# Shaping a nanobody against a Saccharothrix Wbl-type protein

The target was a 4Fe-4S Wbl-type domain-containing protein from Saccharothrix, possibly just one domain of it. The site was a largely helical surface bordered by loops, and the binder was a 125-residue nanobody. All structures and binding effects described here were predicted by computation, and none was measured in a laboratory.

Target sequence: MNDENTDADMYAQALSKAADFRDDRLNSQFQRVHWSTVHRMLTAHAPVEGNPGVCVDCGQPWPCEVVTGAVKDLGFGPAGG

Starting nanobody: QVQLVESGGGLVQAGGSLRLSCAASGRTDSIIAMGWFRQAPGKEREFVAAIFRFLGNTYYADSVKGRFTISRDNAKNTVYLQMNSLKPEDTAVYYCAAIDRRNLYRDEPEYFAYWGQGTQVTVSS

Modelled complex:
Amino acid sequence: MNDENTDADMYAQALSKAADFRDDRLNSQFQRVHWSTVHRMLTAHAPVEGNPGVCVDCGQPWPCEVVTGAVKDLGFGPAGG
Amino acid sequence: QVQLVESGGGLVQAGGSLRLSCAASGRTDSIIAMGWFRQAPGKEREFVAAIFRFLGNTYYADSVKGRFTISRDNAKNTVYLQMNSLKPEDTAVYYCAAIDRRNLYRDEPEYFAYWGQGTQVTVSS
């Protein structure tokens, strides 16, 4: 099993969902600001091309705490109901 | 399924400070953000501050920036609103509210699934 492929799928979905919430006219101002911020943070904390186990911004193992925190704030993952 | 209970409201002189607490109980594992709204007599309810659970990002209404600080105690499922340099225009009922991750994709604005009963803050001149 390749955990990086699973992480890459979640990262791509997180970017897409953050952009959707950022652009959702029904969201309040604070939520649009939050999701815009999350989108920028996800974009900055991308995996290094050719070495996707490393975060391009912070140099930590990828997905780094920024990515995993953003994924959780977006409601992804094994968290229960 | 989730109950939010505010505390810490009261009467305070202008320039003073007050700390509100909001404790969440019940099925709290799906809560991803908590925040505060307020409603003064004759006015619409307005956003005050919010904090997201995992990244910890905070957001404030312009009217309270620099004076109010929201924080979270993850172990107690409790958020706090430290209110400094209080003004008479801060007088309102303050409501705690929470976003459930299961409601992010609903057609409802704001996505706040849970609300507390409110706590009165009165700032005298």

Numbering runs sequentially along each chain, without an antibody scheme. Initially, the nanobody's CDR2 loop lay across target Phe30, His34, Met41 and Asp73, while CDR3 reached target Phe21, Trp35 and Gly75. Each variant was compared with the parent sequence, the best design up to that point. Mutated residues always belong to the binder, and the partners they touch belong to the target.

## The surface around His34 and Asp73

The first variant combined A33Q and F54W. Ala33 in CDR1 had no steady partner, while Phe54 in CDR2 lay against Gly69, Lys72 and Asp73, hydrogen-bonding to Asp73 through its backbone. Together, the mutations were predicted to favor binding, and both entered the parent sequence. Gln33 formed a hydrogen bond to His34, and Trp54 kept the old contacts. Either the added polar bond or the broader ring could have helped.

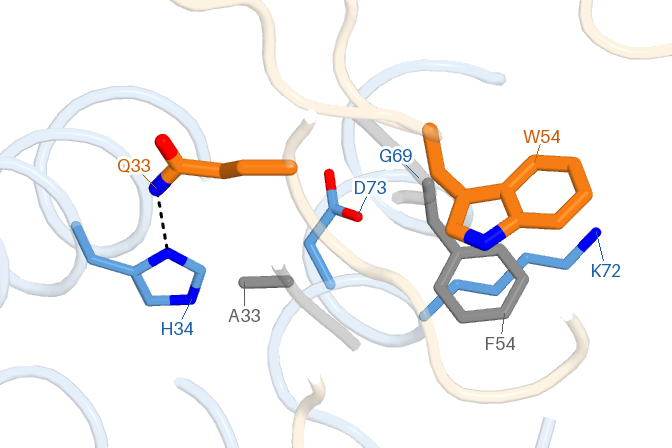
F54W and A33Q beside target His34, Gly69, Lys72 and Asp73, with old side chains in gray, new ones in orange and target residues in blue. Throughout, dashed lines are the polar contacts of just the one model drawn; some don't hold up in repeat predictions, and the text doesn't count them.

Y59V and R101P replaced a CDR2 tyrosine resting on Phe30 and Val33 and a CDR3 arginine resting on Gly75. With these mutations, predicted engagement was severely impaired. The binder shifted: Val59 met Phe30 and His34, Pro101 had no steady partner, and binder Gln33 lost its hydrogen bond. Proline may have distorted CDR3.

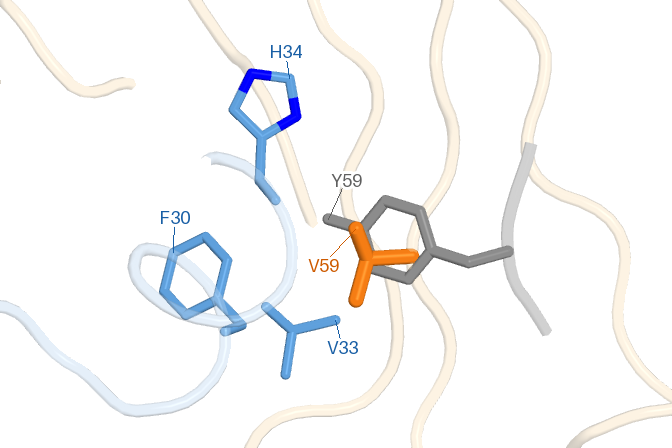
Y59V beside target Phe30, Val33 and His34.

N57W and Y111H altered Asn57, which touched Thr37 and Met41, and Tyr111, which touched Phe30 and Gln31. Predicted affinity was greatly reduced. No reliable binding arrangement emerged. Tryptophan may have been too bulky against the helix, although the histidine could also have been responsible.

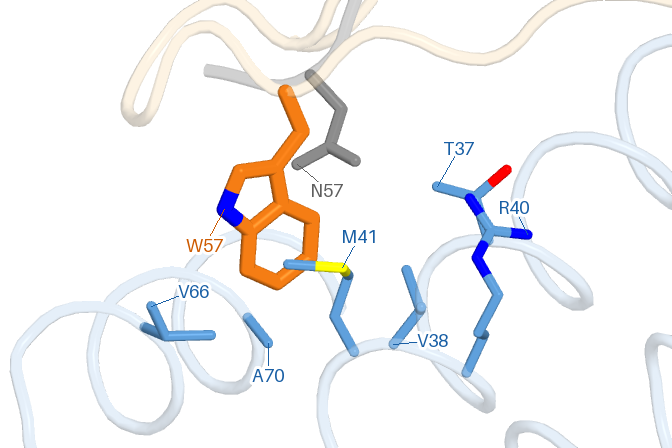
N57W beside target Thr37, Val38, Arg40 and Met41.

## CDR3 and the tip of CDR2

R101N and Y111T shortened the side chains lying against Gly75 and against Phe30 and Gln31, respectively. Computed binding went down. As the binder moved, Asn101 only grazed Gly75 and Thr111 lost steady contact, suggesting that the shorter residues lacked the necessary reach.

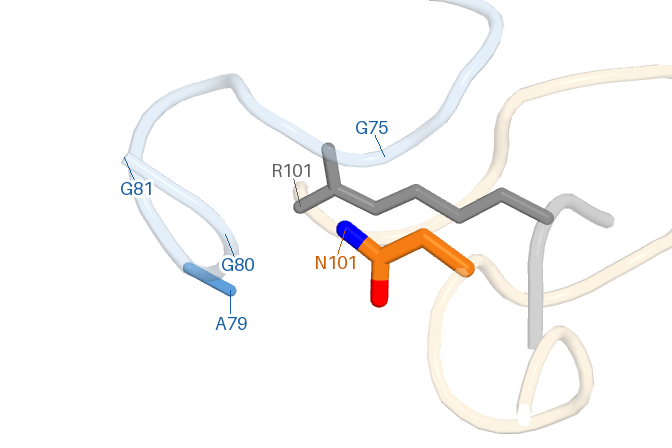
R101N beside target Gly75, Ala79, Gly80 and Gly81.

L55V trimmed a leucine that nestled among Val38, Met41, Gly69 and Ala70 and made a backbone hydrogen bond to Asp73. Applied to the parent sequence, it was predicted to disfavor binding strongly. The variant could not be placed with confidence. With these neighbors and in this orientation, the binder apparently needed leucine's length to fill the hydrophobic patch.

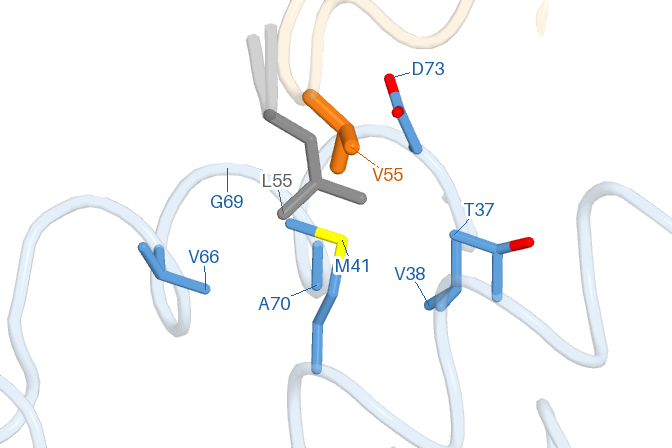
L55V beside target Val38, Met41, Val66, Gly69, Ala70 and Asp73.

R101K and Y105F were conservative exchanges of Arg101, against Gly75, and Tyr105, which only brushed Gln31. Engagement was expected to be badly impaired. Lys101 still reached Gly75, Phe105 had no steady partner, and binder Gln33 switched its hydrogen bond from target His34 to Gln31. These modest changes did not explain so large a loss.

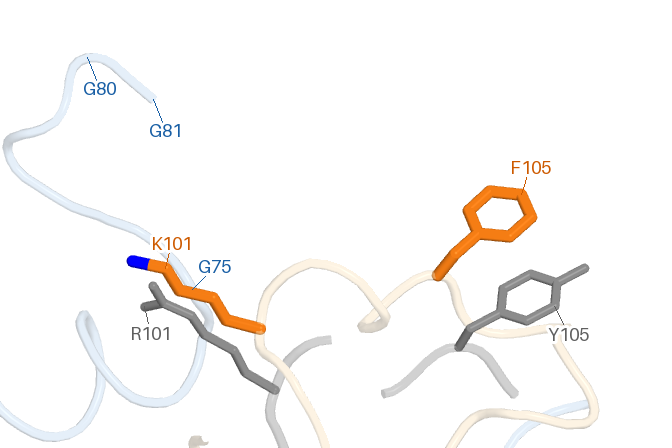
Y105F and R101K, with target Gly75, Gly80 and Gly81.

W54R and N57V replaced the ring covering Gly69, Lys72 and Asp73 and the amide beside Thr37 and Met41. Modelled affinity fell sharply, and no dependable complex was found. Arginine would give up aromatic packing and bring a positive charge near target Lys72, a plausible cause that this pair could not isolate.

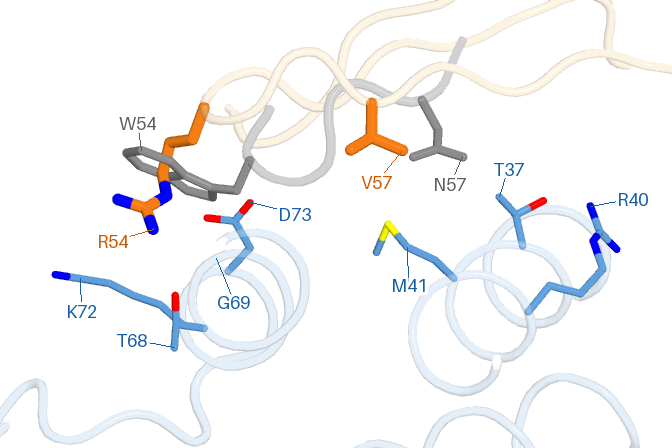
W54R and N57V beside target Thr37, Met41, Gly69, Lys72 and Asp73.

Q33N and L104H changed Gln33, hydrogen-bonded to His34, and Leu104, which packed against His34 and Trp35 while its backbone bonded to Gln31. Predicted binding was far down, with the binder's position left uncertain. Asparagine may have been too short, or histidine too polar for the aromatic surface.

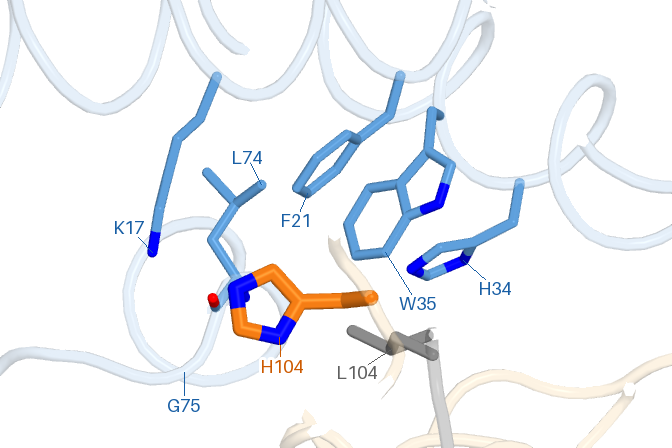
L104H beside target Phe21, His34, Trp35 and Leu74.

R53K and L55P altered Arg53, only lightly touching Asp73, and Leu55, with its hydrophobic contacts and backbone bond to Asp73. The pair strongly disfavored binding in the prediction, which gave no trustworthy orientation. Proline lacks a backbone NH and restricts loop shape, so it may have disrupted the hold on Asp73.

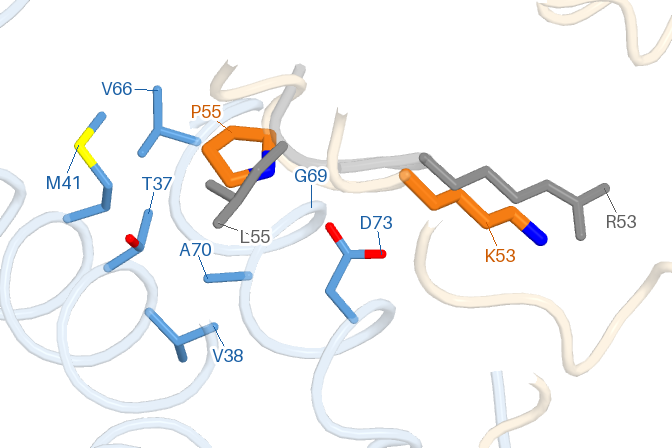
L55P and R53K, superimposed on the parent complex, beside target Val38, Met41, Ala70 and Asp73.

## The surface between Gln31 and Gly75

R101P alone removed the arginine lying against Gly75. Engagement was predicted to be impaired. The binder settled differently, with Pro101 against Trp35, and binder Ile32 and Gln33 both lost their contacts with target His34. As with the other replacements at 101, a change in CDR3 seemed to unsettle CDR1.

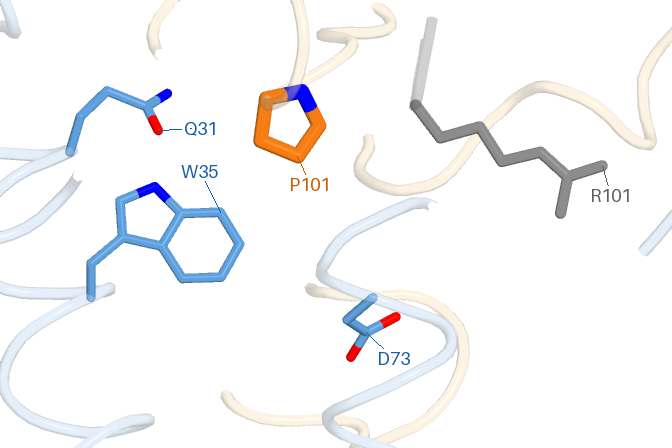
R101P beside target Gln31, Trp35 and Asp73, with the parent binder superimposed on the variant.

I32L and R106F replaced Ile32, packed against His34 and Asp73, and Arg106, which skimmed Gln31. Computed affinity was reduced. In a shifted complex, Phe106 gained Phe30, Gln31 and His34, but Leu32 made only glancing contacts and binder Gln33 lost its hydrogen bond. The new aromatic packing apparently did not repay those losses.

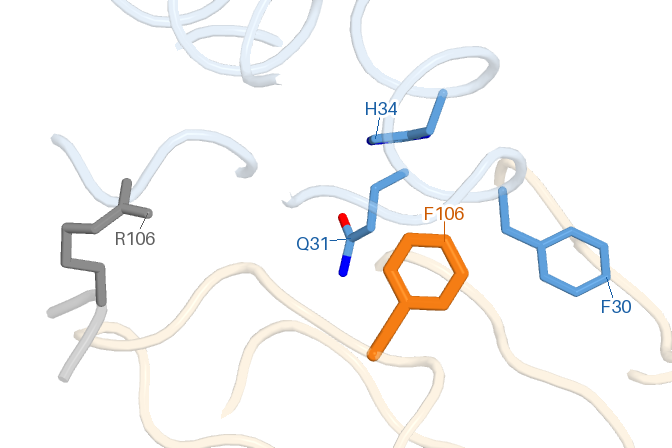
R106F beside target Phe30, Gln31 and His34, with the parent binder overlaid on the variant.

Y105F alone removed the hydroxyl from a tyrosine in marginal contact with Gln31. Predicted binding dropped steeply. The binder moved, Phe105 just reached Gly75, and binder Leu55 and Asn57 lost target Val38 and Thr37, respectively. This pointed to a role for the hydroxyl that the parent's contacts did not reveal.

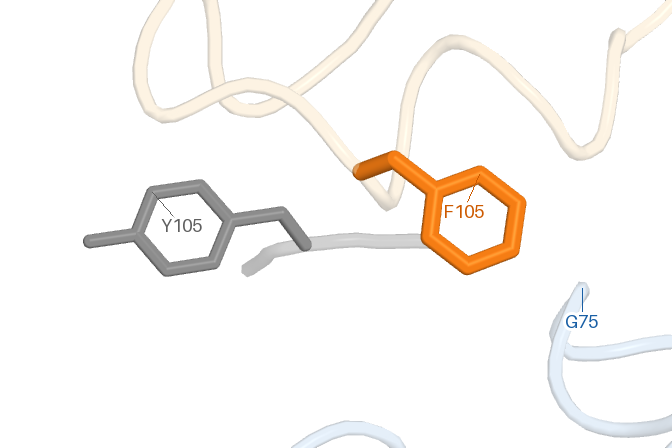
Y105F near target Gly75, with the parent binder superimposed on the variant.

## The helical surface beneath CDR2

I32S, N57V and Y59V changed Ile32, on His34 and Asp73; Asn57, on Thr37 and Met41; and Tyr59, on Phe30 and Val33. The combination was predicted to favor binding and became the parent sequence. The binder repositioned, with Ser32 retaining Asp73 and Val59 touching Val33 and His34. Val57 kept the old contacts and added packing and a backbone hydrogen bond to His34. Compact side chains may have let CDR2 sit closer to the helix. Both valines had appeared in poorer variants, so their companions evidently mattered.

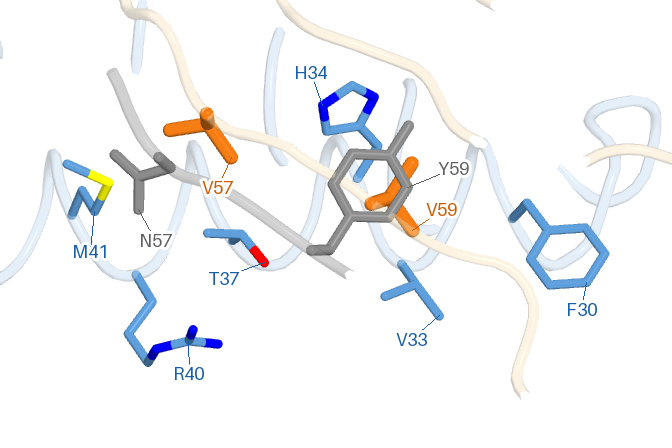
N57V and Y59V beside target Phe30, Val33, His34, Thr37 and Met41.

L55V shortened a leucine that now touched Val38, Met41, Val66 and Ala70 and still bonded to Asp73. Predicted engagement was enhanced, and the mutation was carried forward. Val55 met Val66, Gly69 and Ala70 and kept the backbone bond, while binder Val57 moved from target Met41 to Val38. The reversal of the earlier result suggested that the repositioned loop suited a smaller residue, with its neighbor taking over Val38.

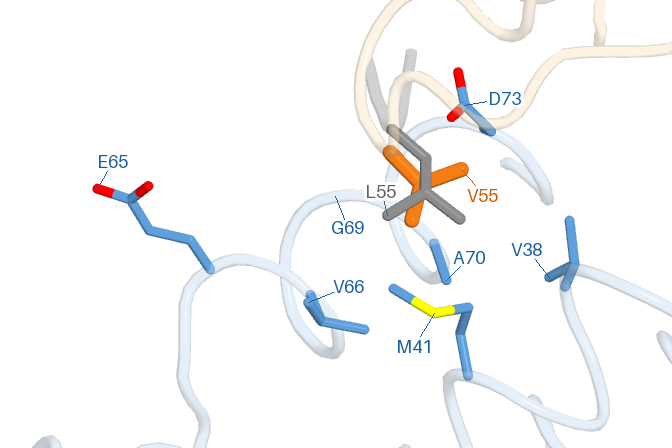
L55V beside target Val38, Met41, Val66, Gly69, Ala70 and Asp73.

Q33Y, A50Y and R101L came together. Gln33 had bonded to Gln31 and touched His34, Ala50 had grazed His34, and Arg101 had rested on Gly75 and bonded to the Lys72 backbone. Expected affinity was drastically reduced, and no convincing complex formed. The tyrosines may have crowded His34, while leucine could not supply arginine's hydrogen bond.

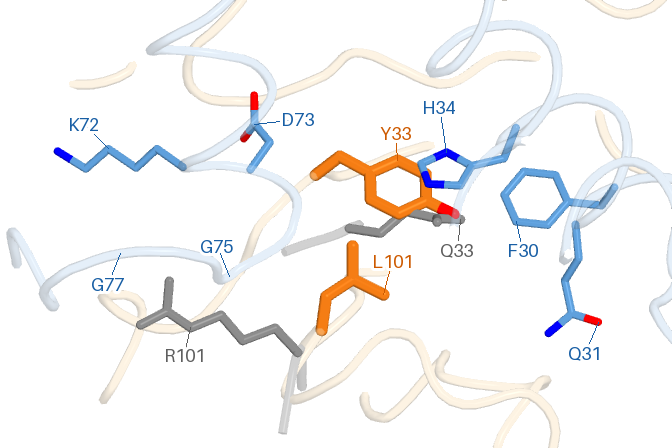
R101L and Q33Y beside target Gln31, His34, Lys72 and Gly75.

## The rim and the target's loops

D29A and D107G removed aspartates from CDR1 and CDR3, neither with a steady partner. Computed binding went up, and both mutations joined the parent sequence. Ala29 merely brushed Gly81, as Gly107 did Leu26, so contacts explained little. Removing negative charge may have eased repulsion from the somewhat acidic target.

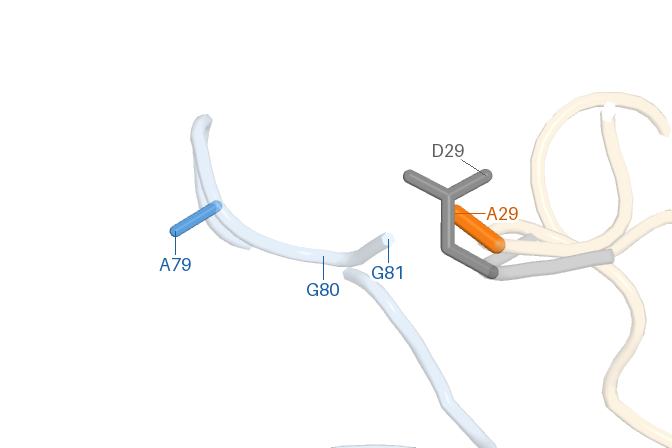
D29A near target Ala79, Gly80 and Gly81.

S30I and I51Y enlarged Ser30, which had no lasting contact, and Ile51, which scarcely reached His34. The pair was predicted to disfavor binding strongly and left the binder without a credible placement. Position 51 usually faces into the nanobody fold, so tyrosine may have deformed the base of CDR2.

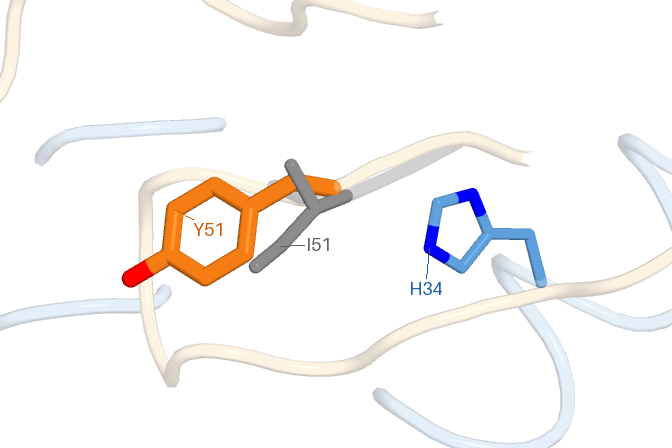
I51Y near target His34, with the variant superimposed on the parent complex.

Y105M and P109L altered CDR3. By now, Tyr105 lay against Lys17, Phe21 and Phe76 and hydrogen-bonded to the Leu74 backbone, while Pro109 touched Phe21, Leu26 and Asn27. Modelled engagement was severely impaired. Neither replacement held a steady contact, and binder Glu110 lost its hydrogen bonds to target Ser28. The two rings had probably both covered Phe21 and organized the loop.

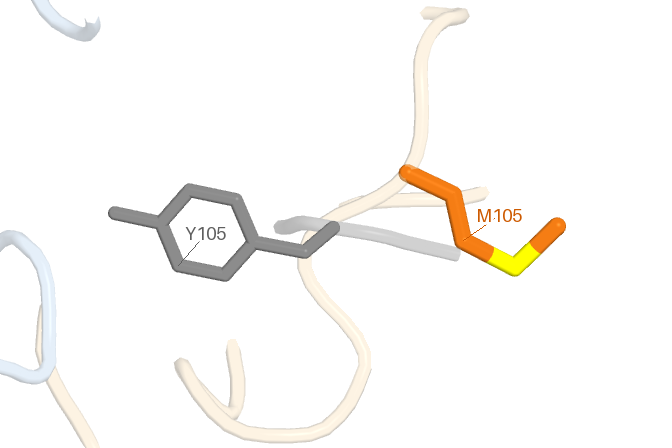
Y105M with the parent binder overlaid on the variant, and no target residue near enough to be drawn.

## What the target wants from a binder

The best design carried D29A, I32S, A33Q, F54W, L55V, N57V, Y59V and D107G. Its predicted binding was far better than that of the starting nanobody, and its interface was modelled with confidence.

Final nanobody: QVQLVESGGGLVQAGGSLRLSCAASGRTASISQMGWFRQAPGKEREFVAAIFRWVGVTVYADSVKGRFTISRDNAKNTVYLQMNSLKPEDTAVYYCAAIDRRNLYRGEPEYFAYWGQGTQVTVSS

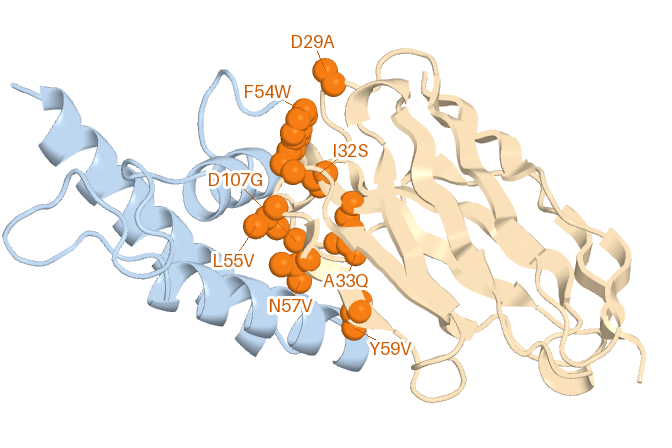
The final complex, with the target in pale blue, the binder in pale orange and side chains that differ from the start as orange spheres.

The predictions favored a CDR2 fitted closely to the target's helices. Binder Phe52 covered His34, Trp35 and Val38, an aromatic residue at 54 covered Gly69 and Lys72, and the backbone at 54 and 55 held Asp73. Compact valines at 55, 57 and 59 suited the surface around Val33, Thr37, Val38 and Ala70, alongside a small Ser32, although Val55 helped only after its neighbors changed. Binder Gln33 supplied hydrogen bonds to Gln31 and His34, and framework Phe47 covered Phe30.

In CDR3, the predictions favored keeping the long, polar Arg101 for the Lys72 backbone, hydrophobic Leu104 for Phe21 and Trp35, and Tyr105 with both ring and hydroxyl. Binder Pro109 and Glu110 held the target loop from Leu26 to Ser28. The models disfavored proline at 101 and phenylalanine at 105. Less certainly, because these mutations came in groups, they argued against proline at 55, arginine at 54, bulky aromatics at 33, 50, 51 or 57, and unpaired acidic side chains at the rim.